The target is a DNA repair protein from a Sphingomonadaceae bacterium, or possibly one domain of it.

Target sequence: MISRTVDISDPTLAGYVRDRIGFCSEERLLVIFCGPANSYLLDEEMGIGGPDTVRLTSASLFRRALTVGAQGILLAHNHPSGVCSPSEADKRATDELAGLADKLQIALLDHLIVTPSKIYSMRAGGHFQ

Starting minibinder sequence: MKKINLNKKEKKALEEAIVILQHLTIYFLERWQETGDEEDEDKMVSLAGGHKKAYKIIRASDQ

Co-folded model of the target and the binder:
Amino acid sequence: MISRTVDISDPTLAGYVRDRIGFCSEERLLVIFCGPANSYLLDEEMGIGGPDTVRLTSASLFRRALTVGAQGILLAHNHPSGVCSPSEADKRATDELAGLADKLQIALLDHLIVTPSKIYSMRAGGHFQ
Amino acid sequence: MKKINLNKKEKKALEEAIVILQHLTIYFLERWQETGDEEDEDKMVSLAGGHKKAYKIIRASDQ
Repeated sequence: MISRTVDISDPTLAGYVRDRIGFCSEERLLVIFCGPANSYLLDEEMGIGGPDTVRLTSASLFRRALTVGAQGILLAHNHPSGVCSPSEADKRATDELAGLADKLQIALLDHLIVTPSKIYSMRAGGHFQ
Repeated sequence: MKKINLNKKEKKALEEAIVILQHLTIYFLERWQETGDEEDEDKMVSLAGGHKKAYKIIRASDQ
């Protein structure tokens, strides 16, 4: 399903992410861990949260990234509401994760907001760099 | 990076070091989030760099 190289612009990736979490009735966080040259390593569903949950998730996220030797991560979570835009909590969490990733020399490739019909890219929306 | 030849003992030692570096990096990440101390941040960043370098060597030995 996912190619050996993770490419954010690839419609196949968008389809995979939507199929994994886009139809879930609960909020799910999918993390895709990438090695050198954005090679696919593995993906896992993990928790999603606000500031405290993000801190718990951020430590767990980066612990896992370091365990598998990831050089990049792609985040995706769904909005069961169907609203395909980031909340203020999503924006804050993304900004904090991007800062931590940078300090750890791990690229945050993107953070995707997923609904059954649409996917929103926080990078394309200008929410982090 | 070109392939690096590690004997079995060397590879095991480096793998153990990678685990320790991962644990310490996360330890200082969590501590820095509580304290805000620049020293904790500096340790986290230094350990993350070491972890990345060590993993790069292991990866090159597996090629």

Every structure and effect described here comes from computational prediction, with nothing measured in a lab.

Step 1. What does W32Y, in the binder's first helix, do to the starting design?

Prediction: The effect is positive, and this variant becomes the running best. Tyrosine rests against target L100 and K103, as tryptophan does. Nearby, binder Q33 gains a hydrogen bond to target E96, while binder L29 and K52 lose touch with target L100 and Q105, respectively. The smaller, more polar ring may let the helix settle differently, though the contacts give no clear cause.

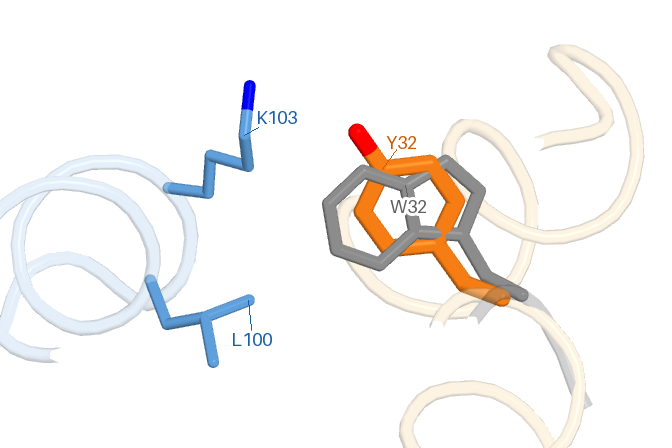
W32Y, with the old side chain in gray, the new one in orange, and target L100 and K103 in blue. Dashes in these pictures mark polar contacts in a single prediction; the text counts only contacts that most of the models share.

Step 2. How does the running best respond to S46A and Y55W, both in the second helix?

Prediction: The pair is predicted to be neutral and is not kept. Binder position 46 has no lasting contact with the target as serine or alanine. At 55, either ring lies against target V68 and G69, but hydrogen bonding shifts from the backbone of target T67 and V68 to that of L66, possibly an even trade.

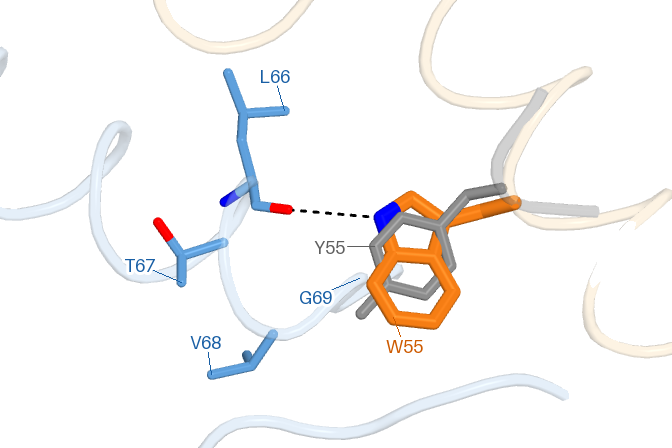
Y55W beside target L66, T67, V68 and G69.

Step 3. What if Y55W comes with Q22E, in the first helix?

Prediction: This variant outperforms the running best in silico, and both substitutions are carried forward. Binder E22 keeps the glutamine's contact with target L66 and also reaches T67, whose hydroxyl is a natural hydrogen-bond partner for a carboxylate. Binder W55 makes the same contacts as in step 2. That comparison points to the new hydrogen bond between binder E22 and target T67 as the likelier source of the gain, although neither substitution is tested alone.

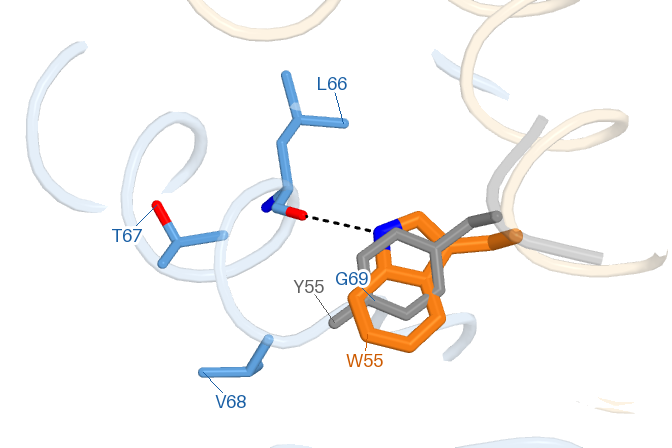
Y55W with the target stretch from L66 to G69.

Step 4. What follows from T25V in the first helix and D62E near the binder's C-terminus?

Prediction: The ranking is about the same, so the running best stands. Valine is close to threonine in shape and leans on target L66 just as threonine does. Binder position 62 stays acidic and has no stable partner on the target at either length.

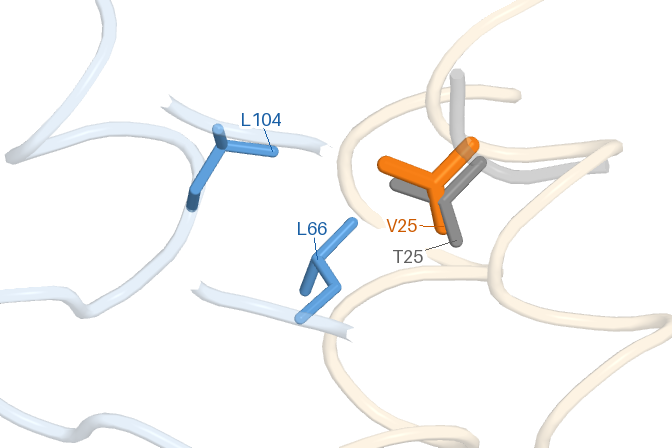
T25V near target L66 and L104.

Step 5. How does T25V fare alongside E38K, in the second helix?

Prediction: The predicted effect is neutral, and neither substitution is retained. Binder V25 again meets target L66. E38K reverses a charge, but neither side chain engages the target steadily, which probably explains why the reversal is tolerated.

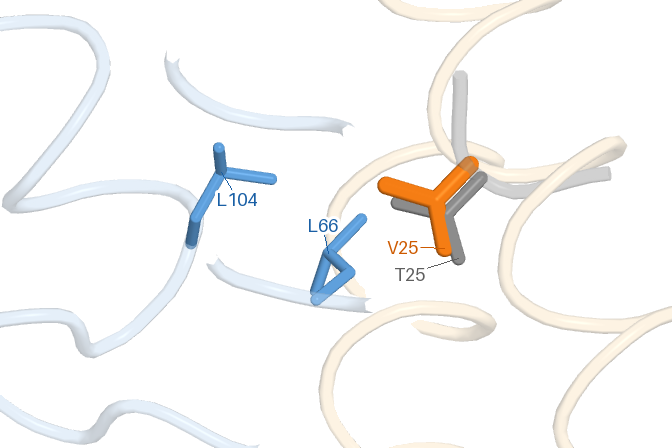
T25V, shown with target L66 and L104.

Step 6. What is the effect of G50D on its own?

Prediction: It ranks level with the running best and is left behind. The substitution adds a charged side chain to the binder's second helix, at a position with no persistent target contact before or after. The interface appears indifferent to it.

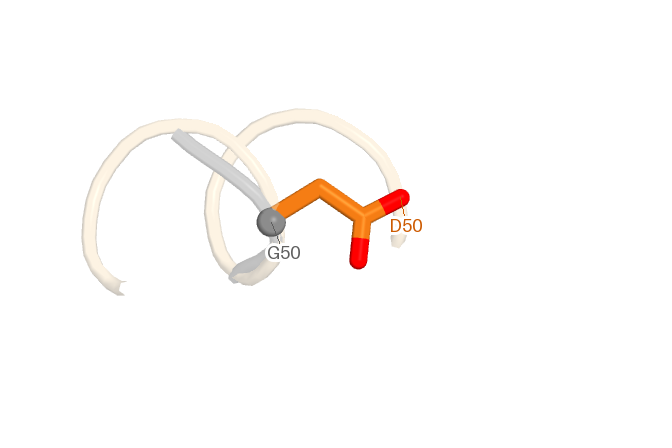
G50D, with no target residue near enough to be drawn.

Step 7. What happens with L29F in the first helix and E41A in the second?

Prediction: The pair is predicted to be deleterious and is dropped. Binder L29 sits against target A59 and F62, and phenylalanine extends that reach to S58, L100 and L104, while binder Y32 loses its contact with target L100. Alanine at 41 gives up both the glutamate's packing and its salt bridge with target K103. Crowding by the new ring, the missing charge pair or both could be responsible; a wider footprint at one position does not guarantee a better design.

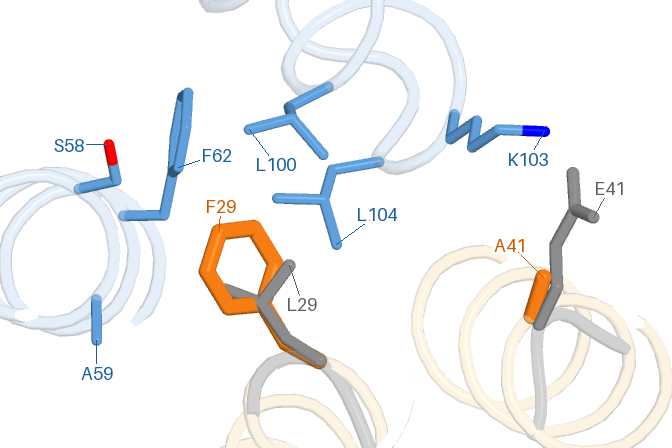
L29F and E41A among target S58, A59, F62, L100, K103 and L104.

Step 8. Where does H51M, in the second helix, leave the design?

Prediction: It ranks far worse, and histidine stays. Binder H51 both touches target L66 and hydrogen-bonds to its backbone. Methionine preserves the touch but has no side-chain donor for that bond, and binder E22 also loses contact with target L66. Since this substitution comes alone, the loss traces to position 51, where the histidine's hydrogen bond probably helps hold the binder in register.

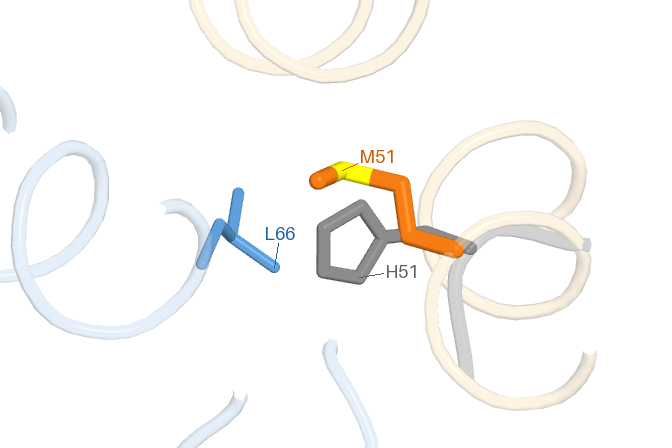
H51M next to target L66.

Step 9. What comes of combining T25V with L47F, in the second helix?

Prediction: There is no appreciable change in rank, and the running best is unaltered. Binder V25 maintains the contact with target L66. Neither leucine nor phenylalanine at 47 settles against the target, so the added hydrophobic bulk seems to go unused.

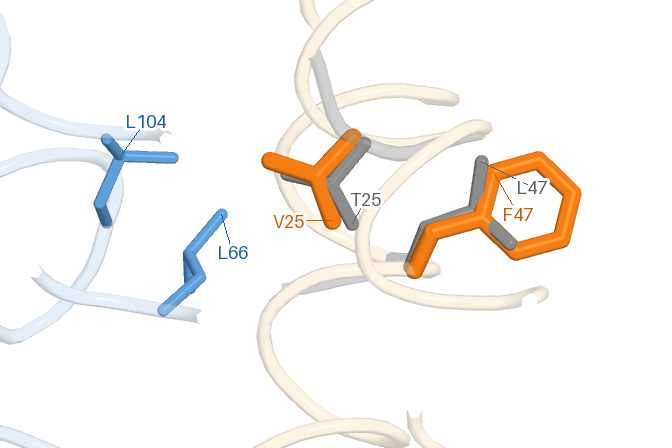
T25V and L47F, with target L66 and L104.

Step 10. How do I26Q and L29F, a turn apart in the first helix, affect the design?

Prediction: The predicted effect is strongly negative, and both are discarded. In the running best, binder I26 nestles against target F62, R63 and L66, while binder L29 covers target A59 and F62. The variant cannot be placed reliably on the target, so its contacts are unknown. A polar amide and a larger ring could each disturb this mostly hydrophobic patch.

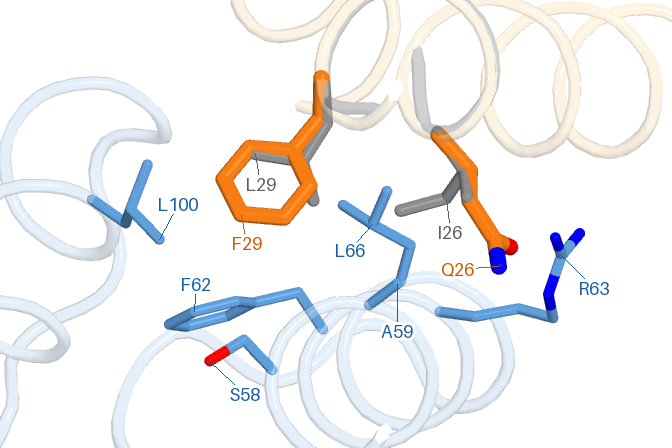
I26Q and L29F overlaid on the earlier design's pose, with target S58, A59, F62, R63, L66 and L100.

Step 11. What about E22A together with V45F, in the second helix?

Prediction: The variant underperforms in silico and is set aside. Alanine at 22 only grazes target L66 and forfeits the packing and hydrogen bond with T67. At 45, where valine just brushes target K103, phenylalanine lies against K103 and Q105 and forms a backbone hydrogen bond with the latter. One reading is that these additions fail to make up for losing binder E22, but the two effects are not separated.

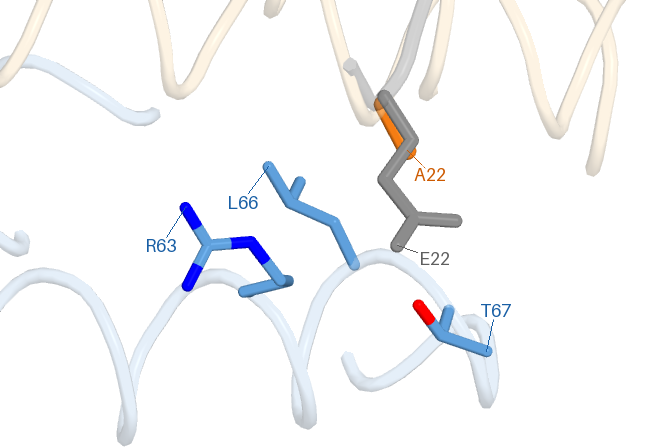
E22A facing target R63, L66 and T67.

Step 12. What results from E22H and Y32F?

Prediction: Together they are predicted to be highly deleterious, so the running best holds. No trustworthy arrangement of the complex emerges. Histidine replaces the carboxylate that bonds to target T67, and phenylalanine removes the hydroxyl from the ring beside target L100 and K103. Without new contacts to inspect, the cause remains open.

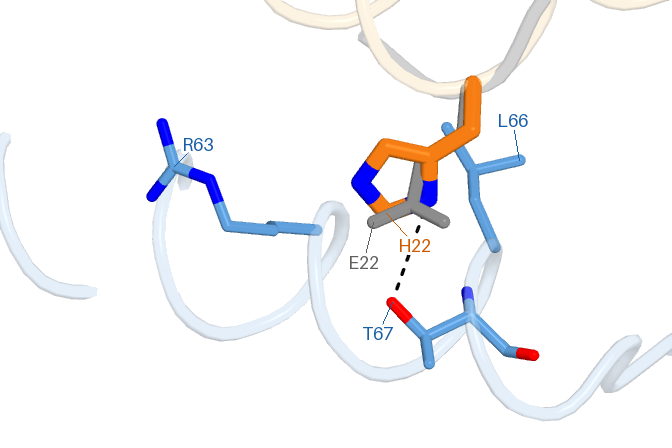
E22H, drawn with target R63, L66 and T67.

Step 13. How does the design rank with H23D and T25I, both in the first helix?

Prediction: It ranks about the same, and the pair is not adopted. Binder H23 only skims target R63, whereas aspartate forms a salt bridge with it. Isoleucine at 25 keeps the contact with target L66. The new charge pair brings no evident net gain, perhaps because water competes for both partners.

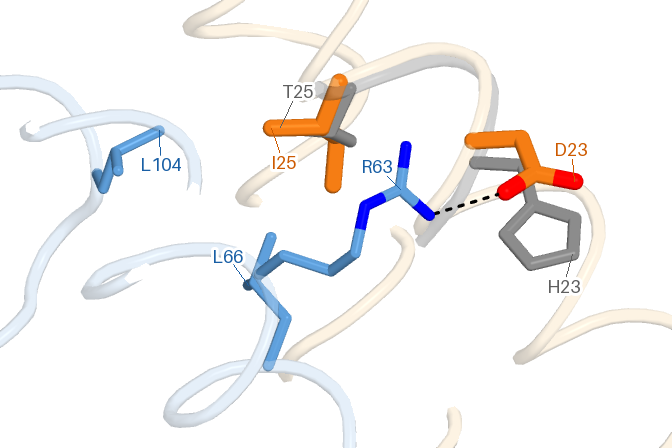
H23D and T25I near target R63, L66 and L104.

Step 14. What do E22G and Y32H do together?

Prediction: Their predicted effect is negative, and neither is carried forward. Glycine at 22 loses target T67 and scarcely reaches L66, while histidine at 32 no longer holds on to target L100 and K103. Binder L29 also parts from target F62, although binder E30 gains a salt bridge with target R63. Thinner packing along the first helix is a plausible cause, and glycine may also loosen the helix itself.

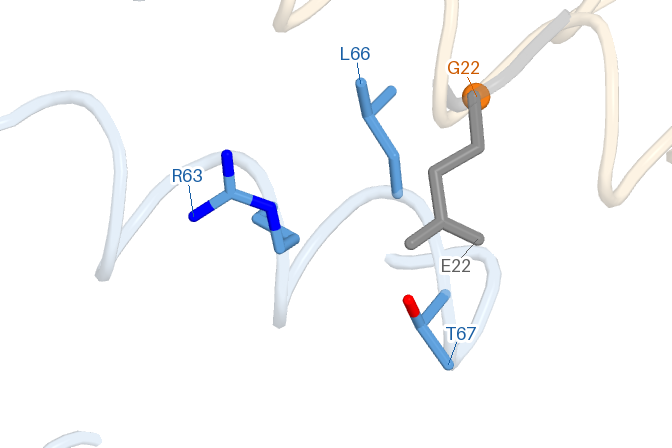
E22G opposite target R63, L66 and T67.

Step 15. What is the outcome of Y32I with M44E, in the second helix?

Prediction: The variant ranks far below the running best and is not kept. Binder Y32 and M44 normally share the target patch formed by L100, K103 and L104, but this variant has no dependable modelled placement. Removing the ring and putting a charge near a target leucine may both be costly, even with target K103 close by as a possible partner for glutamate.

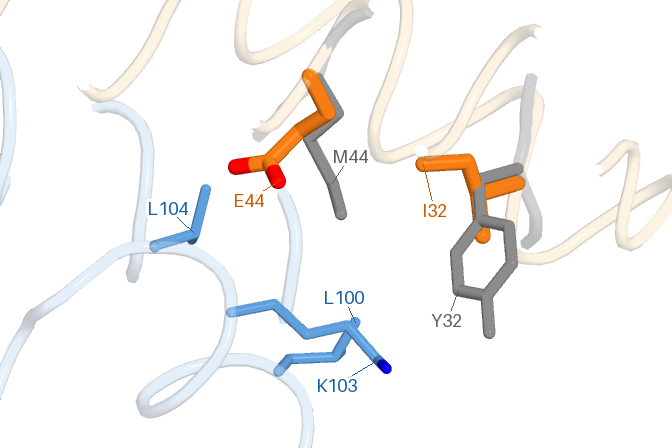
Y32I and M44E superimposed on the earlier design's pose, with target L100, K103 and L104.

Step 16. And if Y32I is paired with E22D?

Prediction: This pair underperforms by a wide margin in silico and is discarded. Aspartate at 22 retains the charge and the contact with target L66 but loses T67, presumably because it is one carbon shorter. Isoleucine at 32 makes no lasting target contact. Binder E30 again gains a salt bridge with target R63, without rescuing the design. Side-chain reach may matter at both substituted positions.

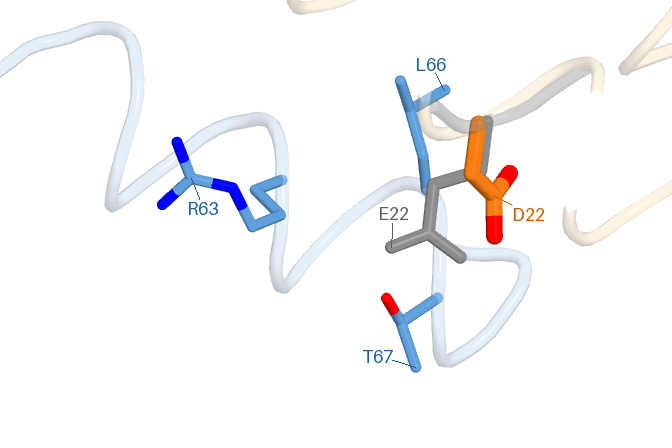
E22D alongside target R63, L66 and T67.

Step 17. How do E22Q and R59Y, late in the second helix, compare with the running best?

Prediction: The variant ranks worse, so binder E22 and R59 remain. Tyrosine at 59 reproduces the arginine's contact with target P36 and its hydrogen bond to the G69 backbone, and binder K52 gains a bond to the backbone of target Q105. Glutamine at 22 touches target L66 but loses T67. That loss fits step 3 in reverse, though a cost from R59Y cannot be excluded.

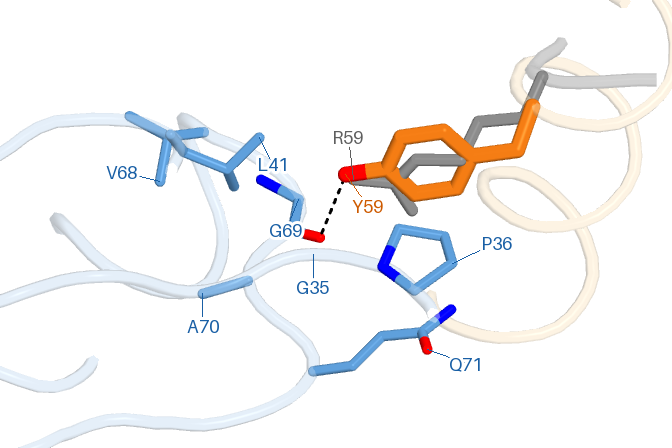
R59Y amid target G35, P36, L41, V68, G69, A70 and Q71.

Step 18. What does T25V do by itself?

Prediction: It is predicted to be neutral, and threonine stays. Both side chains rest on target L66, which suggests that this contact needs the carbon surface of binder residue 25 and has little use for its hydroxyl.

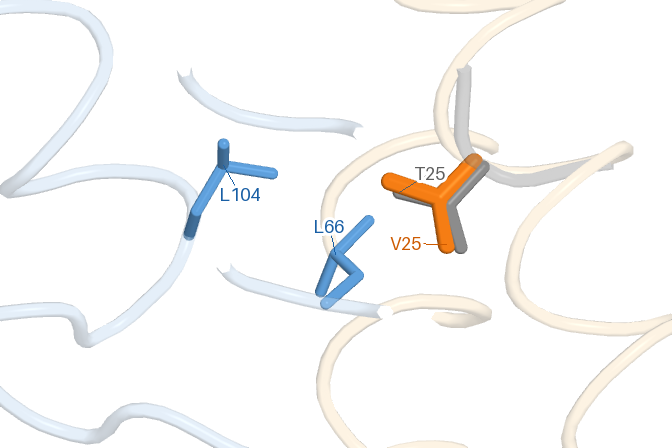
T25V in the vicinity of target L66 and L104.

Which design is best overall?

The design from step 3 is the best. It carries Q22E, W32Y and Y55W, ranks better than the start and has a confidently predicted interface.

Final sequence: MKKINLNKKEKKALEEAIVILEHLTIYFLERYQETGDEEDEDKMVSLAGGHKKAWKIIRASDQ

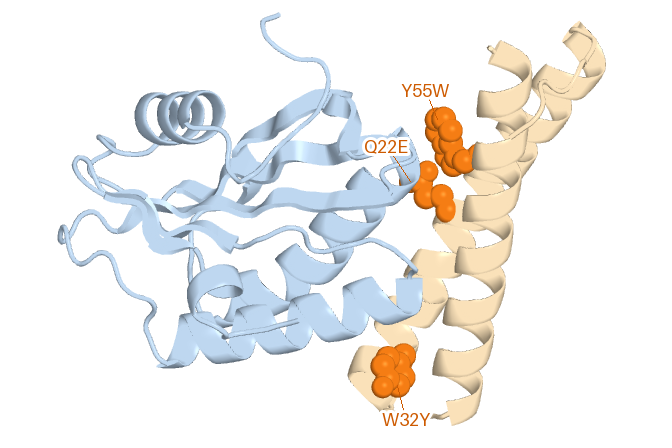
The whole final complex, with the target in pale blue, the binder in pale orange, and the Q22E, W32Y and Y55W side chains as orange spheres.

What does this target want from a binder?

The predictions favor hydrophobic packing edged by well-placed hydrogen bonds. Around target L66 and T67, they prefer a binder histidine at 51 that bonds to the L66 backbone, and a glutamate at 22 that reaches T67. Every variant that replaces binder E22 ranks lower, though each also carries a second substitution. Binder I26 and L29 supply aliphatic cover around target F62, while binder W55 and R59 bond to the target backbone at L66 and G69.

At target L100, K103 and L104, the predictions favor tyrosine over tryptophan at binder position 32, accompanied by a nonpolar M44 and an acidic E41. Binder position 25 accepts threonine, valine or isoleucine, and the substitutions tried at 38, 46, 47, 50 and 62, which lack steady target contacts, appear to make little difference.

The clearest thing to avoid is methionine at binder position 51. Paired substitutions also caution against shortening or neutralizing E22, losing the tyrosine at 32 or the acid at 41, enlarging L29, and placing polar side chains at 26 or 44. Extra contacts elsewhere are not predicted to compensate for such changes.